User: The target is profilin from Sordariomycetes.

Target sequence: MSLVASGNVDKGAIISAAGDSAWATTSGFTISAPEMKNIADIVNGTQAAIDKAHAEGIHVAGERFVVARIDEGNIYGRQGRSGVVISKSKQAILVGHHNETQQPGNTTKTVEGLKDYLVGQGY

Starting nanobody, numbered sequentially: QVQLVESGGGLVQSGDSLRLSCTASGRVTEVILRGWYRQAPGKRRELVADIFVPGVTNYADSVKGRFTISRDNTKDTVYLQMNSLKPEDTAVYYCNAGNLFYGLEYWGKGTQVTVSS

The two are predicted to dock like this:
Amino acid sequence: MSLVASGNVDKGAIISAAGDSAWATTSGFTISAPEMKNIADIVNGTQAAIDKAHAEGIHVAGERFVVARIDEGNIYGRQGRSGVVISKSKQAILVGHHNETQQPGNTTKTVEGLKDYLVGQGY
Amino acid sequence: QVQLVESGGGLVQSGDSLRLSCTASGRVTEVILRGWYRQAPGKRRELVADIFVPGVTNYADSVKGRFTISRDNTKDTVYLQMNSLKPEDTAVYYCNAGNLFYGLEYWGKGTQVTVSS
Repeated sequence: MSLVASGNVDKGAIISAAGDSAWATTSGFTISAPEMKNIADIVNGTQAAIDKAHAEGIHVAGERFVVARIDEGNIYGRQGRSGVVISKSKQAILVGHHNETQQPGNTTKTVEGLKDYLVGQGY
Repeated sequence: QVQLVESGGGLVQSGDSLRLSCTASGRVTEVILRGWYRQAPGKRRELVADIFVPGVTNYADSVKGRFTISRDNTKDTVYLQMNSLKPEDTAVYYCNAGNLFYGLEYWGKGTQVTVSS
């Protein structure tokens, strides 16, 4: 199971569910400490963070994304024809970015698939 | 690309302790140091200890209570503290890391641990 090798994700990161550390990132896709904290607050259900994300968007690796949807433990963001899919497991938050040649629905399936794999492993 | 280097193996007597280290170099930001496996002659490689995420550890039943895995992210290093060693712990010990973005696994060359009676 892999994000980038699927062809549906071009950049990605795995961060702690608390949003306090990055466990792994693809080259050039650095999510800053304030960005990680905000993402974690949103996926963990902090209403003020969710409201702000809907009103102002979110920043991921220095880029702003308009929020298309926030579900329980998931964020779907858009920046033109590119976007991000963010999905929380028990211990981790998975972040997958797609470019304009990649389909958001396939990106979603790929990111959520890796999240499900980690959940199955106890993560 | 990532390289993993194990160290700390050796010949010891039953009841002794050893501490193994595994240090990653290269594109370390893309990989997660996962833990330790071992392989005795004529046997399959088996999981010894796993520390995929901070604070969540798994151990093989045969080493539980005797071995402790830890990680120092500032040094890109995973440690295996092996106490109360037994002859059945004799094996080559391998460090493992994974790149989940590309579906790649990395293994060190291994370090020999030999425990005599």

All structures and effects here come from computation, not from experiment.

What's the predicted binding outcome of Phe52 to Asp, Tyr102 to Met and Gly103 to His? In CDR2, Phe52 rests on target Leu118 and Tyr123. In CDR3, Tyr102 meets target Val4 and Gly103 grazes Ser2.

Expert: A large reduction, with no reliable pose. Putting a charge against hydrophobic residues may be costly, though the three effects can't be separated. The starting design remains the template.

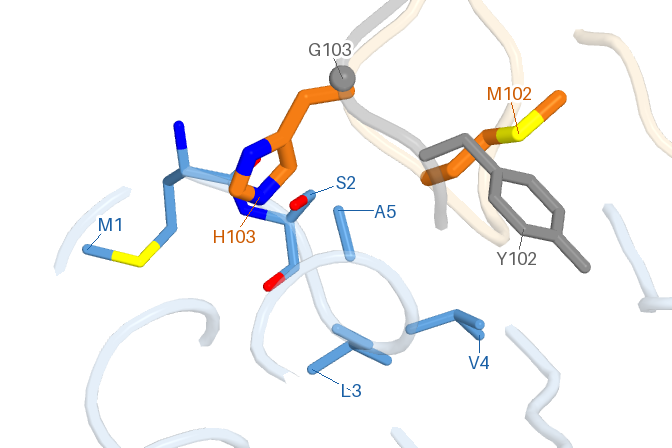
Tyr102 to Met and Gly103 to His, overlaid on the earlier pose near target Ser2 and Val4, with old side chains gray, new ones orange and target residues blue. Each close-up shows one of several predicted models, with close polar atoms joined by dashes; the text follows the consensus of the predictions, so the two can differ.

User: Up, down, or flat: predicted binding after Phe52 to Tyr, Val53 to Thr and Asn58 to Asp? Val53 contacts target Trp23, Gln91 and Tyr123, which Asn58 also brushes.

Expert: Down. Tyr52 shifts to target Tyr117 and hydrogen-bonds to the Met1 backbone, Thr53 only grazes Gln121, and Asp58 has no lasting contact. The more polar CDR2 seems to slide off its aromatic patch.

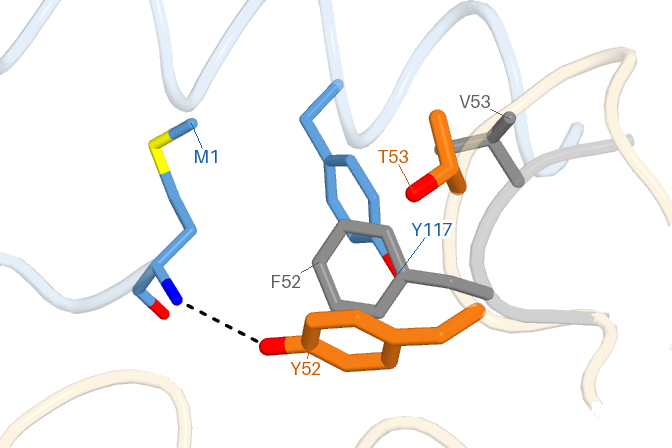
Phe52 to Tyr and Val53 to Thr near target Met1 and Tyr117, with the old binder overlaid on the new pose.

User: What does Leu33 to Ile do to predicted affinity? This CDR1 residue has no consistent target contact.

Expert: Nothing meaningful. Ile33 also stays clear of the target, which probably explains the tolerance. The template stands.

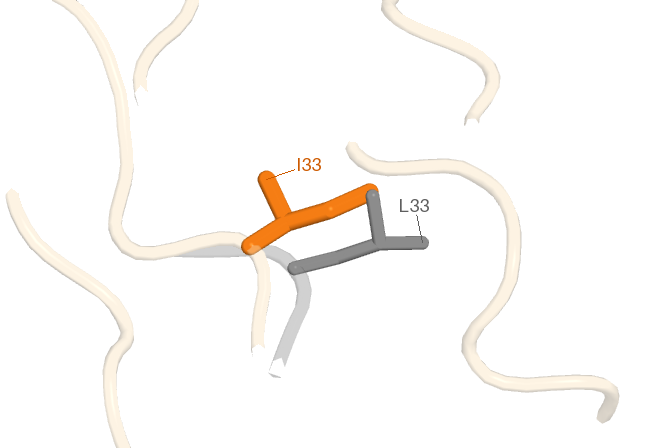
Leu33 to Ile, with no target residue close enough to draw.

User: What's the modelled outcome of Glu30 to Asn, Val53 to Lys and Phe101 to Ile? Glu30 touches target Thr26 and bonds to the Ser27 backbone. Phe101 lies among target residues 12–14 and 24–26, pairing its backbone with residues 3–5.

Expert: An improvement, and this becomes the template. Asn30 meets target Ala24, Lys53 lies on Trp23, and Ile101 keeps backbone bonds to Leu3 and Val4. Binder Leu33 and Asp50 now reach target Tyr123, so the gain may reflect a reseating of the whole binder.

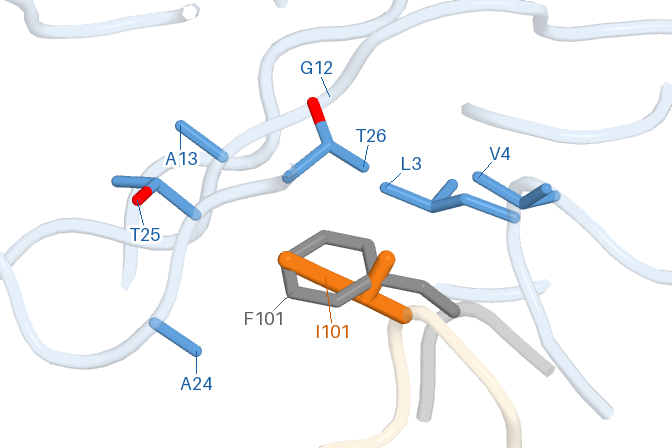
Phe101 to Ile among target Leu3, Val4, Ala13 and Ala24.

User: Is predicted binding up, down, or flat after Asn30 to Arg, Pro54 to Ile and Ile101 to Val? Asn30 touches target Ala24, Pro54 touches Trp23 and Gln91, and Ile101 sits by Ile14 and Ala24.

Expert: Sharply down. Arg30 finds no stable partner, Ile54 keeps only target Trp23, and Val101 retains its backbone bonds but loses Ala13 and Thr25. Binder Leu33 also leaves target Tyr123, so a loosened CDR1 may contribute.

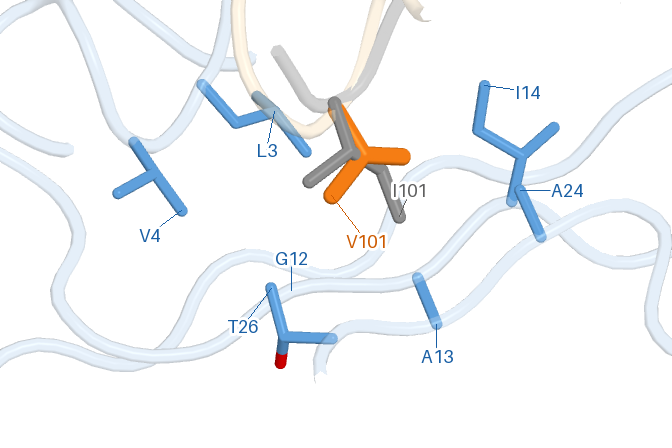
Ile101 to Val near target Leu3, Gly12, Ile14 and Ala24.

User: What do Asn30 to Asp, Asp50 to Ala and Phe52 to Leu do to expected affinity? Asp50 hydrogen-bonds to target Tyr123 through side chain and backbone. Phe52 now spans target Trp23, Gln91, Ala92, Leu118 and Tyr123.

Expert: They lower it greatly. Asp30 disengages, Ala50 loses the side-chain bond, and Leu52 keeps only target Trp23 and Tyr123. The lost polar bond is one plausible cause.

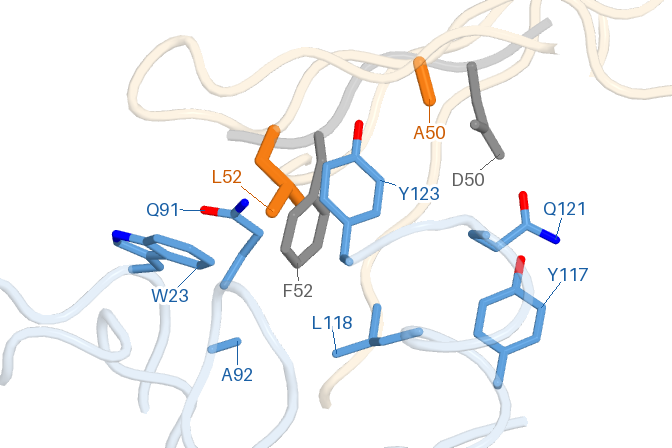
Phe52 to Leu and Asp50 to Ala near target Trp23, Leu118 and Tyr123.

User: What's the computed outcome of Leu33 to Asp, Thr57 to Met and Leu100 to Ile? Leu33 leans on target Tyr123, Thr57 skims it, and Leu100 pairs backbones with target Leu3.

Expert: A large reduction, and no dependable pose emerges. Aspartate may be a poor replacement for a nonpolar contact with the ring, but the other mutations could matter too.

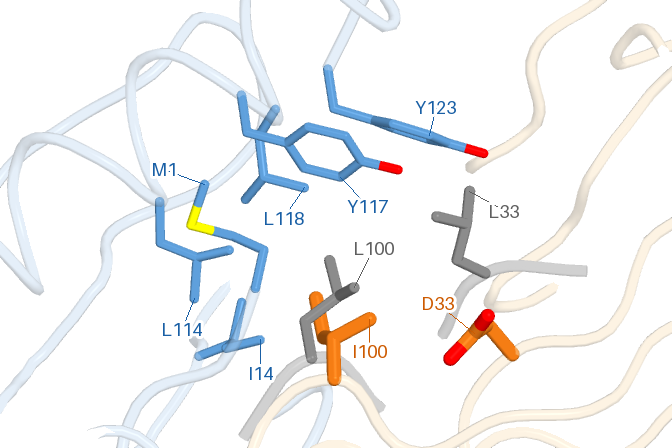
Leu100 to Ile and Leu33 to Asp near target Ile14, Leu118 and Tyr123.

User: Up, down, or flat: modelled binding after Leu33 to Ile alone, now that Leu33 touches target Tyr123?

Expert: Far down. Ile33 still touches that ring, but binder Asn58 loses its backbone bond to it, and Ile101 leaves target Val4. A swap tolerated away from the target is costly at the interface, perhaps because branching nearer the backbone disturbs the fit.

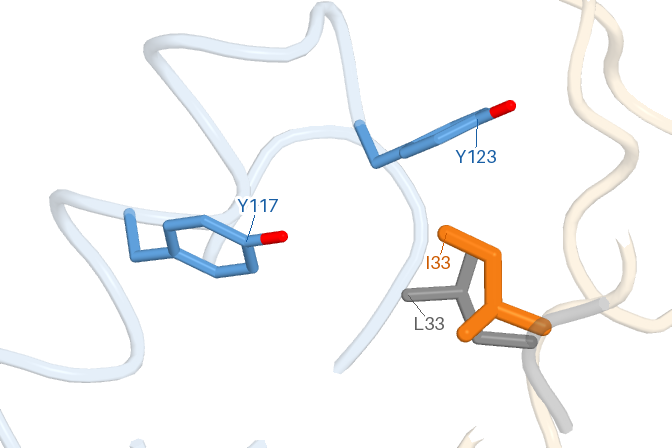
Leu33 to Ile beside target Tyr117 and Tyr123.

User: What do Phe52 to Leu, Pro54 to Gly and Leu100 to Phe do to predicted affinity? Phe52 and Pro54 share target Trp23 and Gln91, while Leu100 offers just its backbone bond.

Expert: They raise it, giving a new template. Phe100 keeps that bond and covers target Leu114, Tyr117 and Leu118, a hydrophobic helix face suited to a ring. Leu52 holds target Trp23, Gln91 and Tyr123, and Gly54 only brushes Trp23. Binder Asn30 and Lys53 gain bonds to the target backbone. The helix packing is a likely contributor, though it isn't isolated.

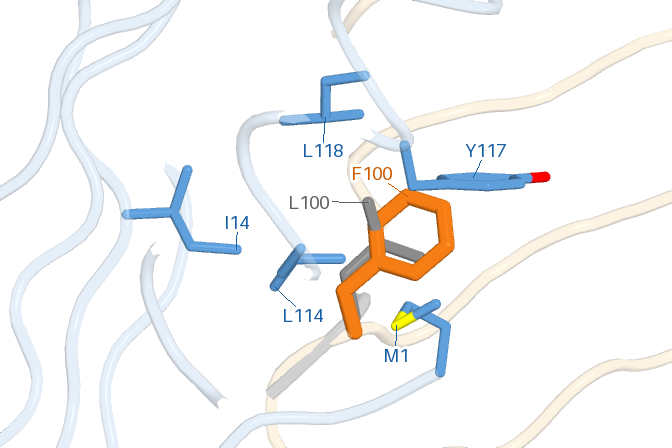
Leu100 to Phe beside target Leu114, Tyr117 and Leu118.

User: What's the expected outcome of Leu52 to Asn, Lys53 to Val and Phe100 to Leu? Leu52 and Lys53 both lie on target Trp23, and Phe100 covers the helix.

Expert: A large reduction, leaving no trustworthy pose. Weakening the hydrophobic contacts at both patches together is probably too much.

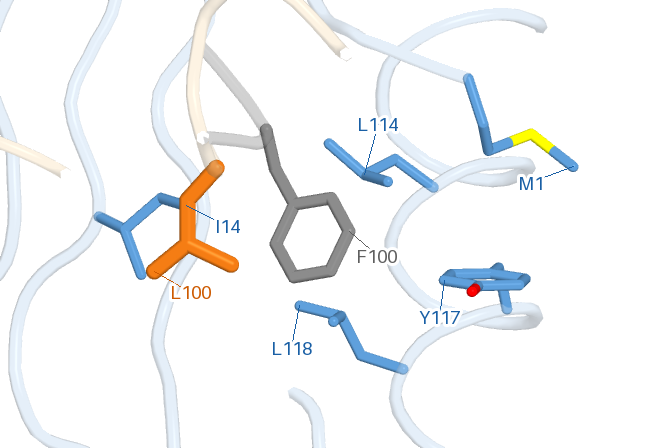
Phe100 to Leu near target Leu114, Tyr117 and Leu118.

User: Is computed binding up, down, or flat after Asp50 to Phe, Thr57 to Tyr and Tyr102 to Trp? Asp50 bonds to target Tyr123, Thr57 grazes it, and Tyr102 touches target Val4 and Thr26.

Expert: Steeply down. Trp102 keeps the same partners and Tyr57 has none. Phe50 presses on target Gln91, Gly122 and Tyr123 without hydrogen bonds, while binder Asn30 loses its hold. Bulk at position 50 may displace the loops.

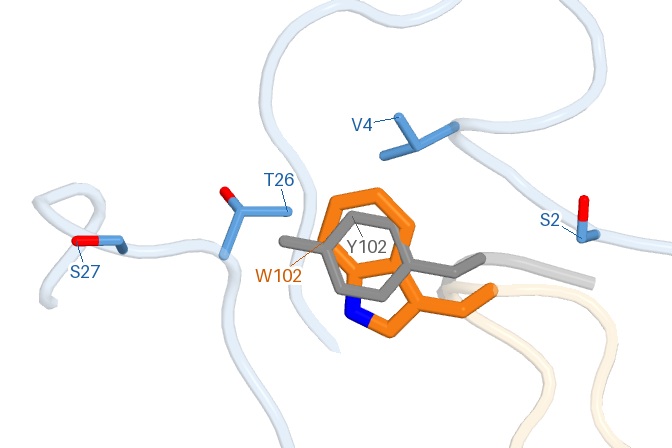
Tyr102 to Trp near target Val4 and Thr26.

User: What does Gly98 to Arg do to modelled affinity? This CDR3 glycine makes no regular target contact.

Expert: Raises it, and Arg98 joins the template. It hydrogen-bonds to target Tyr117, with no other contact lost. The long polar side chain apparently bridges a gap that glycine leaves open.

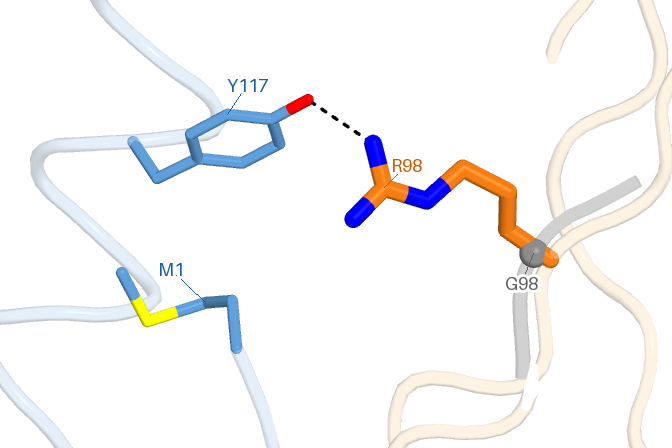
Gly98 to Arg near target Met1 and Tyr117.

User: What's the predicted outcome of Ile101 to Leu? Ile101 nestles against target Ala13, Ile14 and Ala24, with backbone bonds to Leu3 and Val4.

Expert: No meaningful shift, so Ile101 stays. Leucine keeps those contacts and adds target Gly12, Thr25 and Thr26. The pocket seems content with either shape, and extra contacts bring no evident benefit.

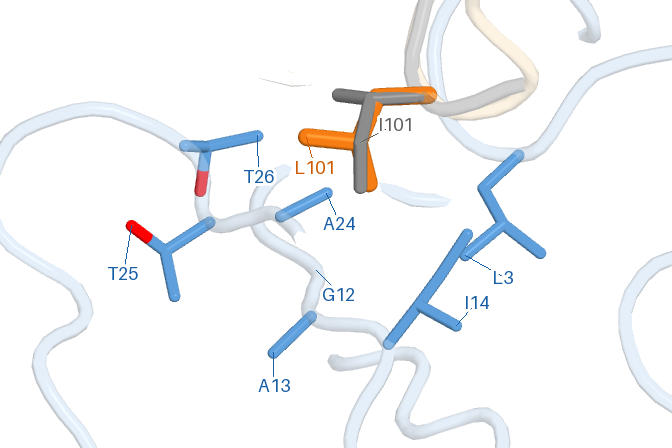
Ile101 to Leu among target Ala13, Ile14, Ala24 and Thr26.

User: Up, down, or flat: expected binding after Asp50 to Glu, at the residue bonded to target Tyr123?

Expert: Flat, and Asp50 stays. Glu50 preserves the side-chain bond but loses the backbone one, and binder Asn58 loses its bonds to target Gln121 and Tyr123. Keeping the carboxylate may be what matters most.

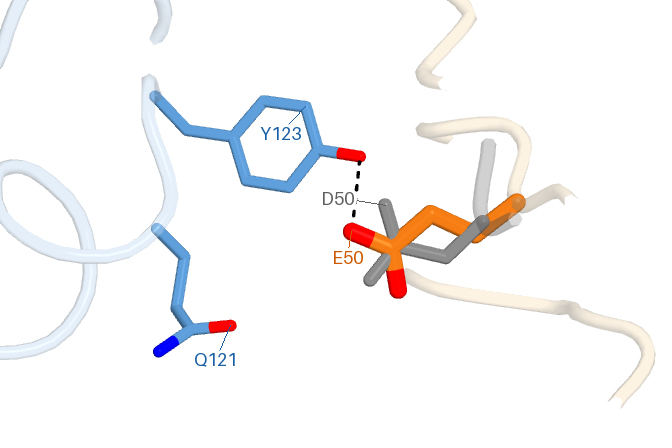
Asp50 to Glu beside target Gln121 and Tyr123.

User: What do Asp50 to Asn, Phe100 to Ile and Ile101 to Leu do to computed affinity? The originals hold target Tyr123, the helix and the Ile14 pocket, respectively.

Expert: They lower it greatly. Asn50 still bonds to target Tyr123 and adds Gln121, while Ile100 trades Tyr117 for Ile14. Since Leu101 is neutral alone, the missing charge or ring is the likelier cause.

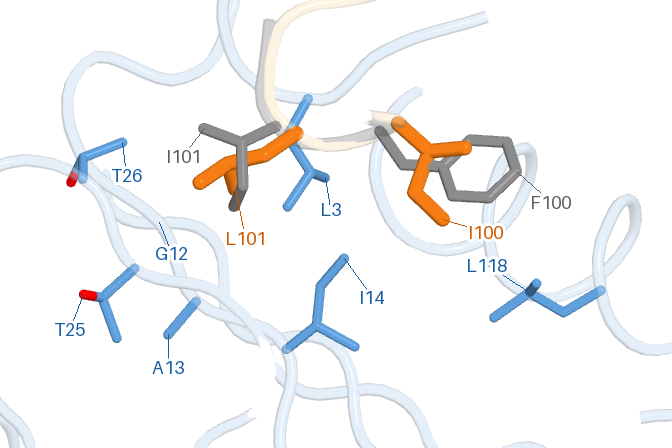
Ile101 to Leu and Phe100 to Ile near target Leu3, Ile14 and Leu118.

User: What's the modelled outcome of Asn30 to Gln? Asn30 touches target Ala24 and bonds to the Thr25 backbone.

Expert: A reduction. Gln30 keeps both interactions, so the contacts don't explain it. A longer, more flexible side chain may cost more to hold in place.

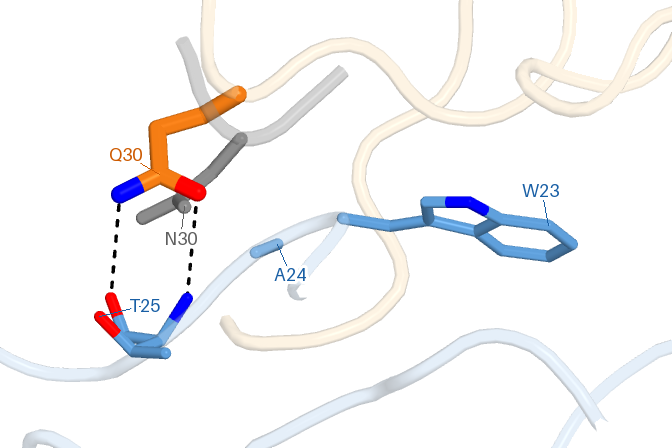
Asn30 to Gln beside target Trp23, Ala24 and Thr25.

User: Is predicted binding up, down, or flat after Asp50 to Tyr, again at the contact with target Tyr123?

Expert: Far down. Tyr50 touches that ring but no longer hydrogen-bonds to it. It bonds instead to the target Gln121 backbone, which binder Asn58 gives up. A bulky neutral ring apparently can't replace the acid.

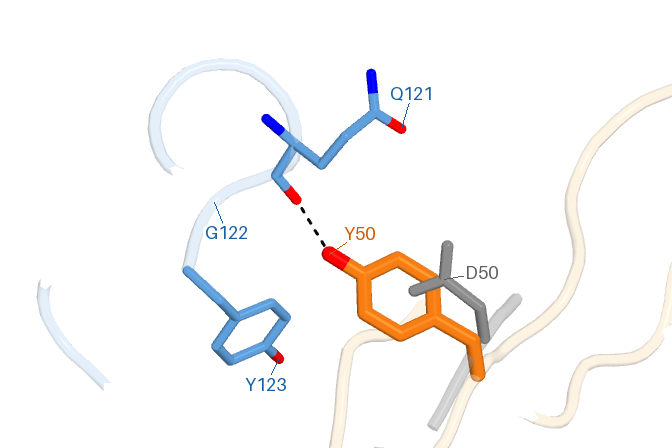
Asp50 to Tyr near target Gln121, Gly122 and Tyr123.

User: What do Thr29 to Asn, Phe100 to Trp and Tyr102 to Ile do to expected affinity? Thr29 skims target Trp23, Phe100 covers the helix, and Tyr102 rests on target Val4 and Thr26.

Expert: They lower it substantially. Trp100 keeps the helix contacts and adds target Ile14, but Asn29 disengages and Ile102 only brushes Ser2, Val4 and Ala5. Lost packing at 102 or crowding at 100 could be responsible.

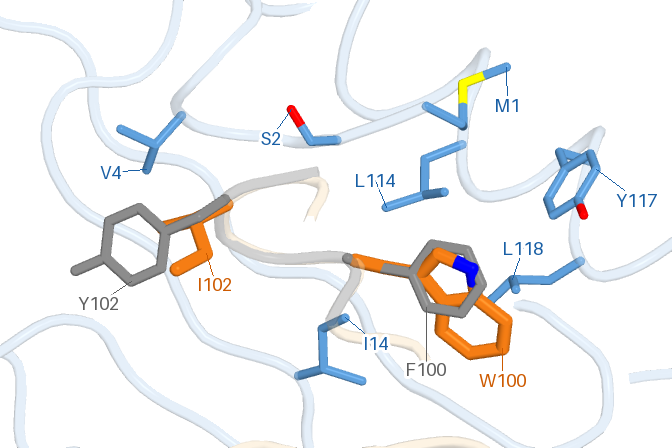
Phe100 to Trp and Tyr102 to Ile near target Val4, Ile14 and Tyr117.

User: What's the computed outcome of Phe100 to Tyr, Ile101 to Asp and Tyr102 to Asn? These pack against the target and pair with its Leu3 and Val4 backbone.

Expert: A large reduction. The backbone pairing disappears, Tyr100 leaves target Tyr117 and Leu118, and Asp101 and Asn102 hardly reach the surface. This hydrophobic site probably rejects such a polar loop tip.

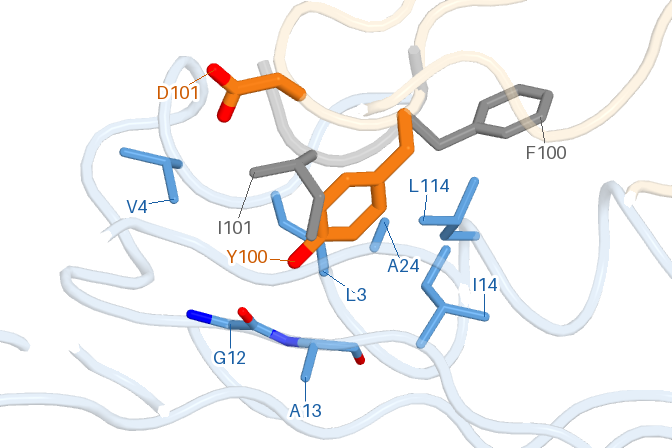
Phe100 to Tyr and Ile101 to Asp near target Leu3, Ile14 and Ala24.

User: Which design is best overall, and what does this target want?

Expert: The best is the template carrying Asn30, Leu52, Lys53, Gly54, Arg98, Phe100 and Ile101. It has a confidently modelled interface and is predicted to bind far better than the start.

Final sequence: QVQLVESGGGLVQSGDSLRLSCTASGRVTNVILRGWYRQAPGKRRELVADILKGGVTNYADSVKGRFTISRDNTKDTVYLQMNSLKPEDTAVYYCNARNFIYGLEYWGKGTQVTVSS

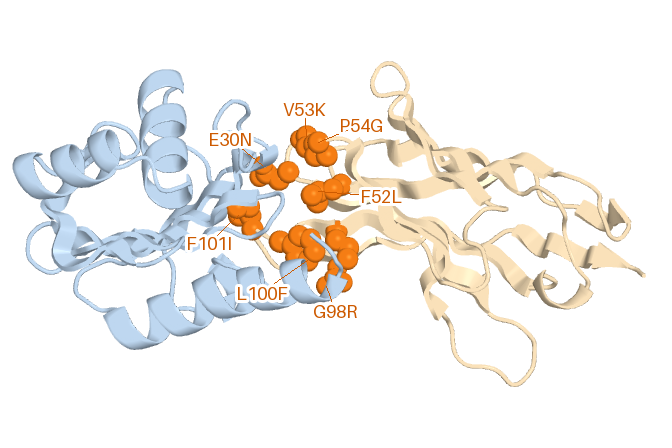
The final complex, with the target pale blue, the binder pale orange and side chains that differ from the start as orange spheres.

The predictions favor a hydrophobic CDR3 tip whose backbone pairs with target Leu3 and Val4. That means Phe100 on the Leu114, Tyr117 and Leu118 helix face, Ile or Leu at 101 by target Ile14 and Ala24, and Tyr102 over target Val4. Arg98 adds a hydrogen bond to target Tyr117.

Around target Tyr123 and Trp23, they favor Asp or Glu at binder position 50, leucine at 33, a nonpolar residue at 52, and Lys53 reaching the Trp23 backbone. A short amide at 30 suits the target Thr25 backbone.

Single mutations argue against Tyr50, Gln30, and Ile33 once that position meets the target. Polar replacements at 52 and 101 and non-aromatic ones at 102 also look unfavorable, though that evidence comes only from combined mutations.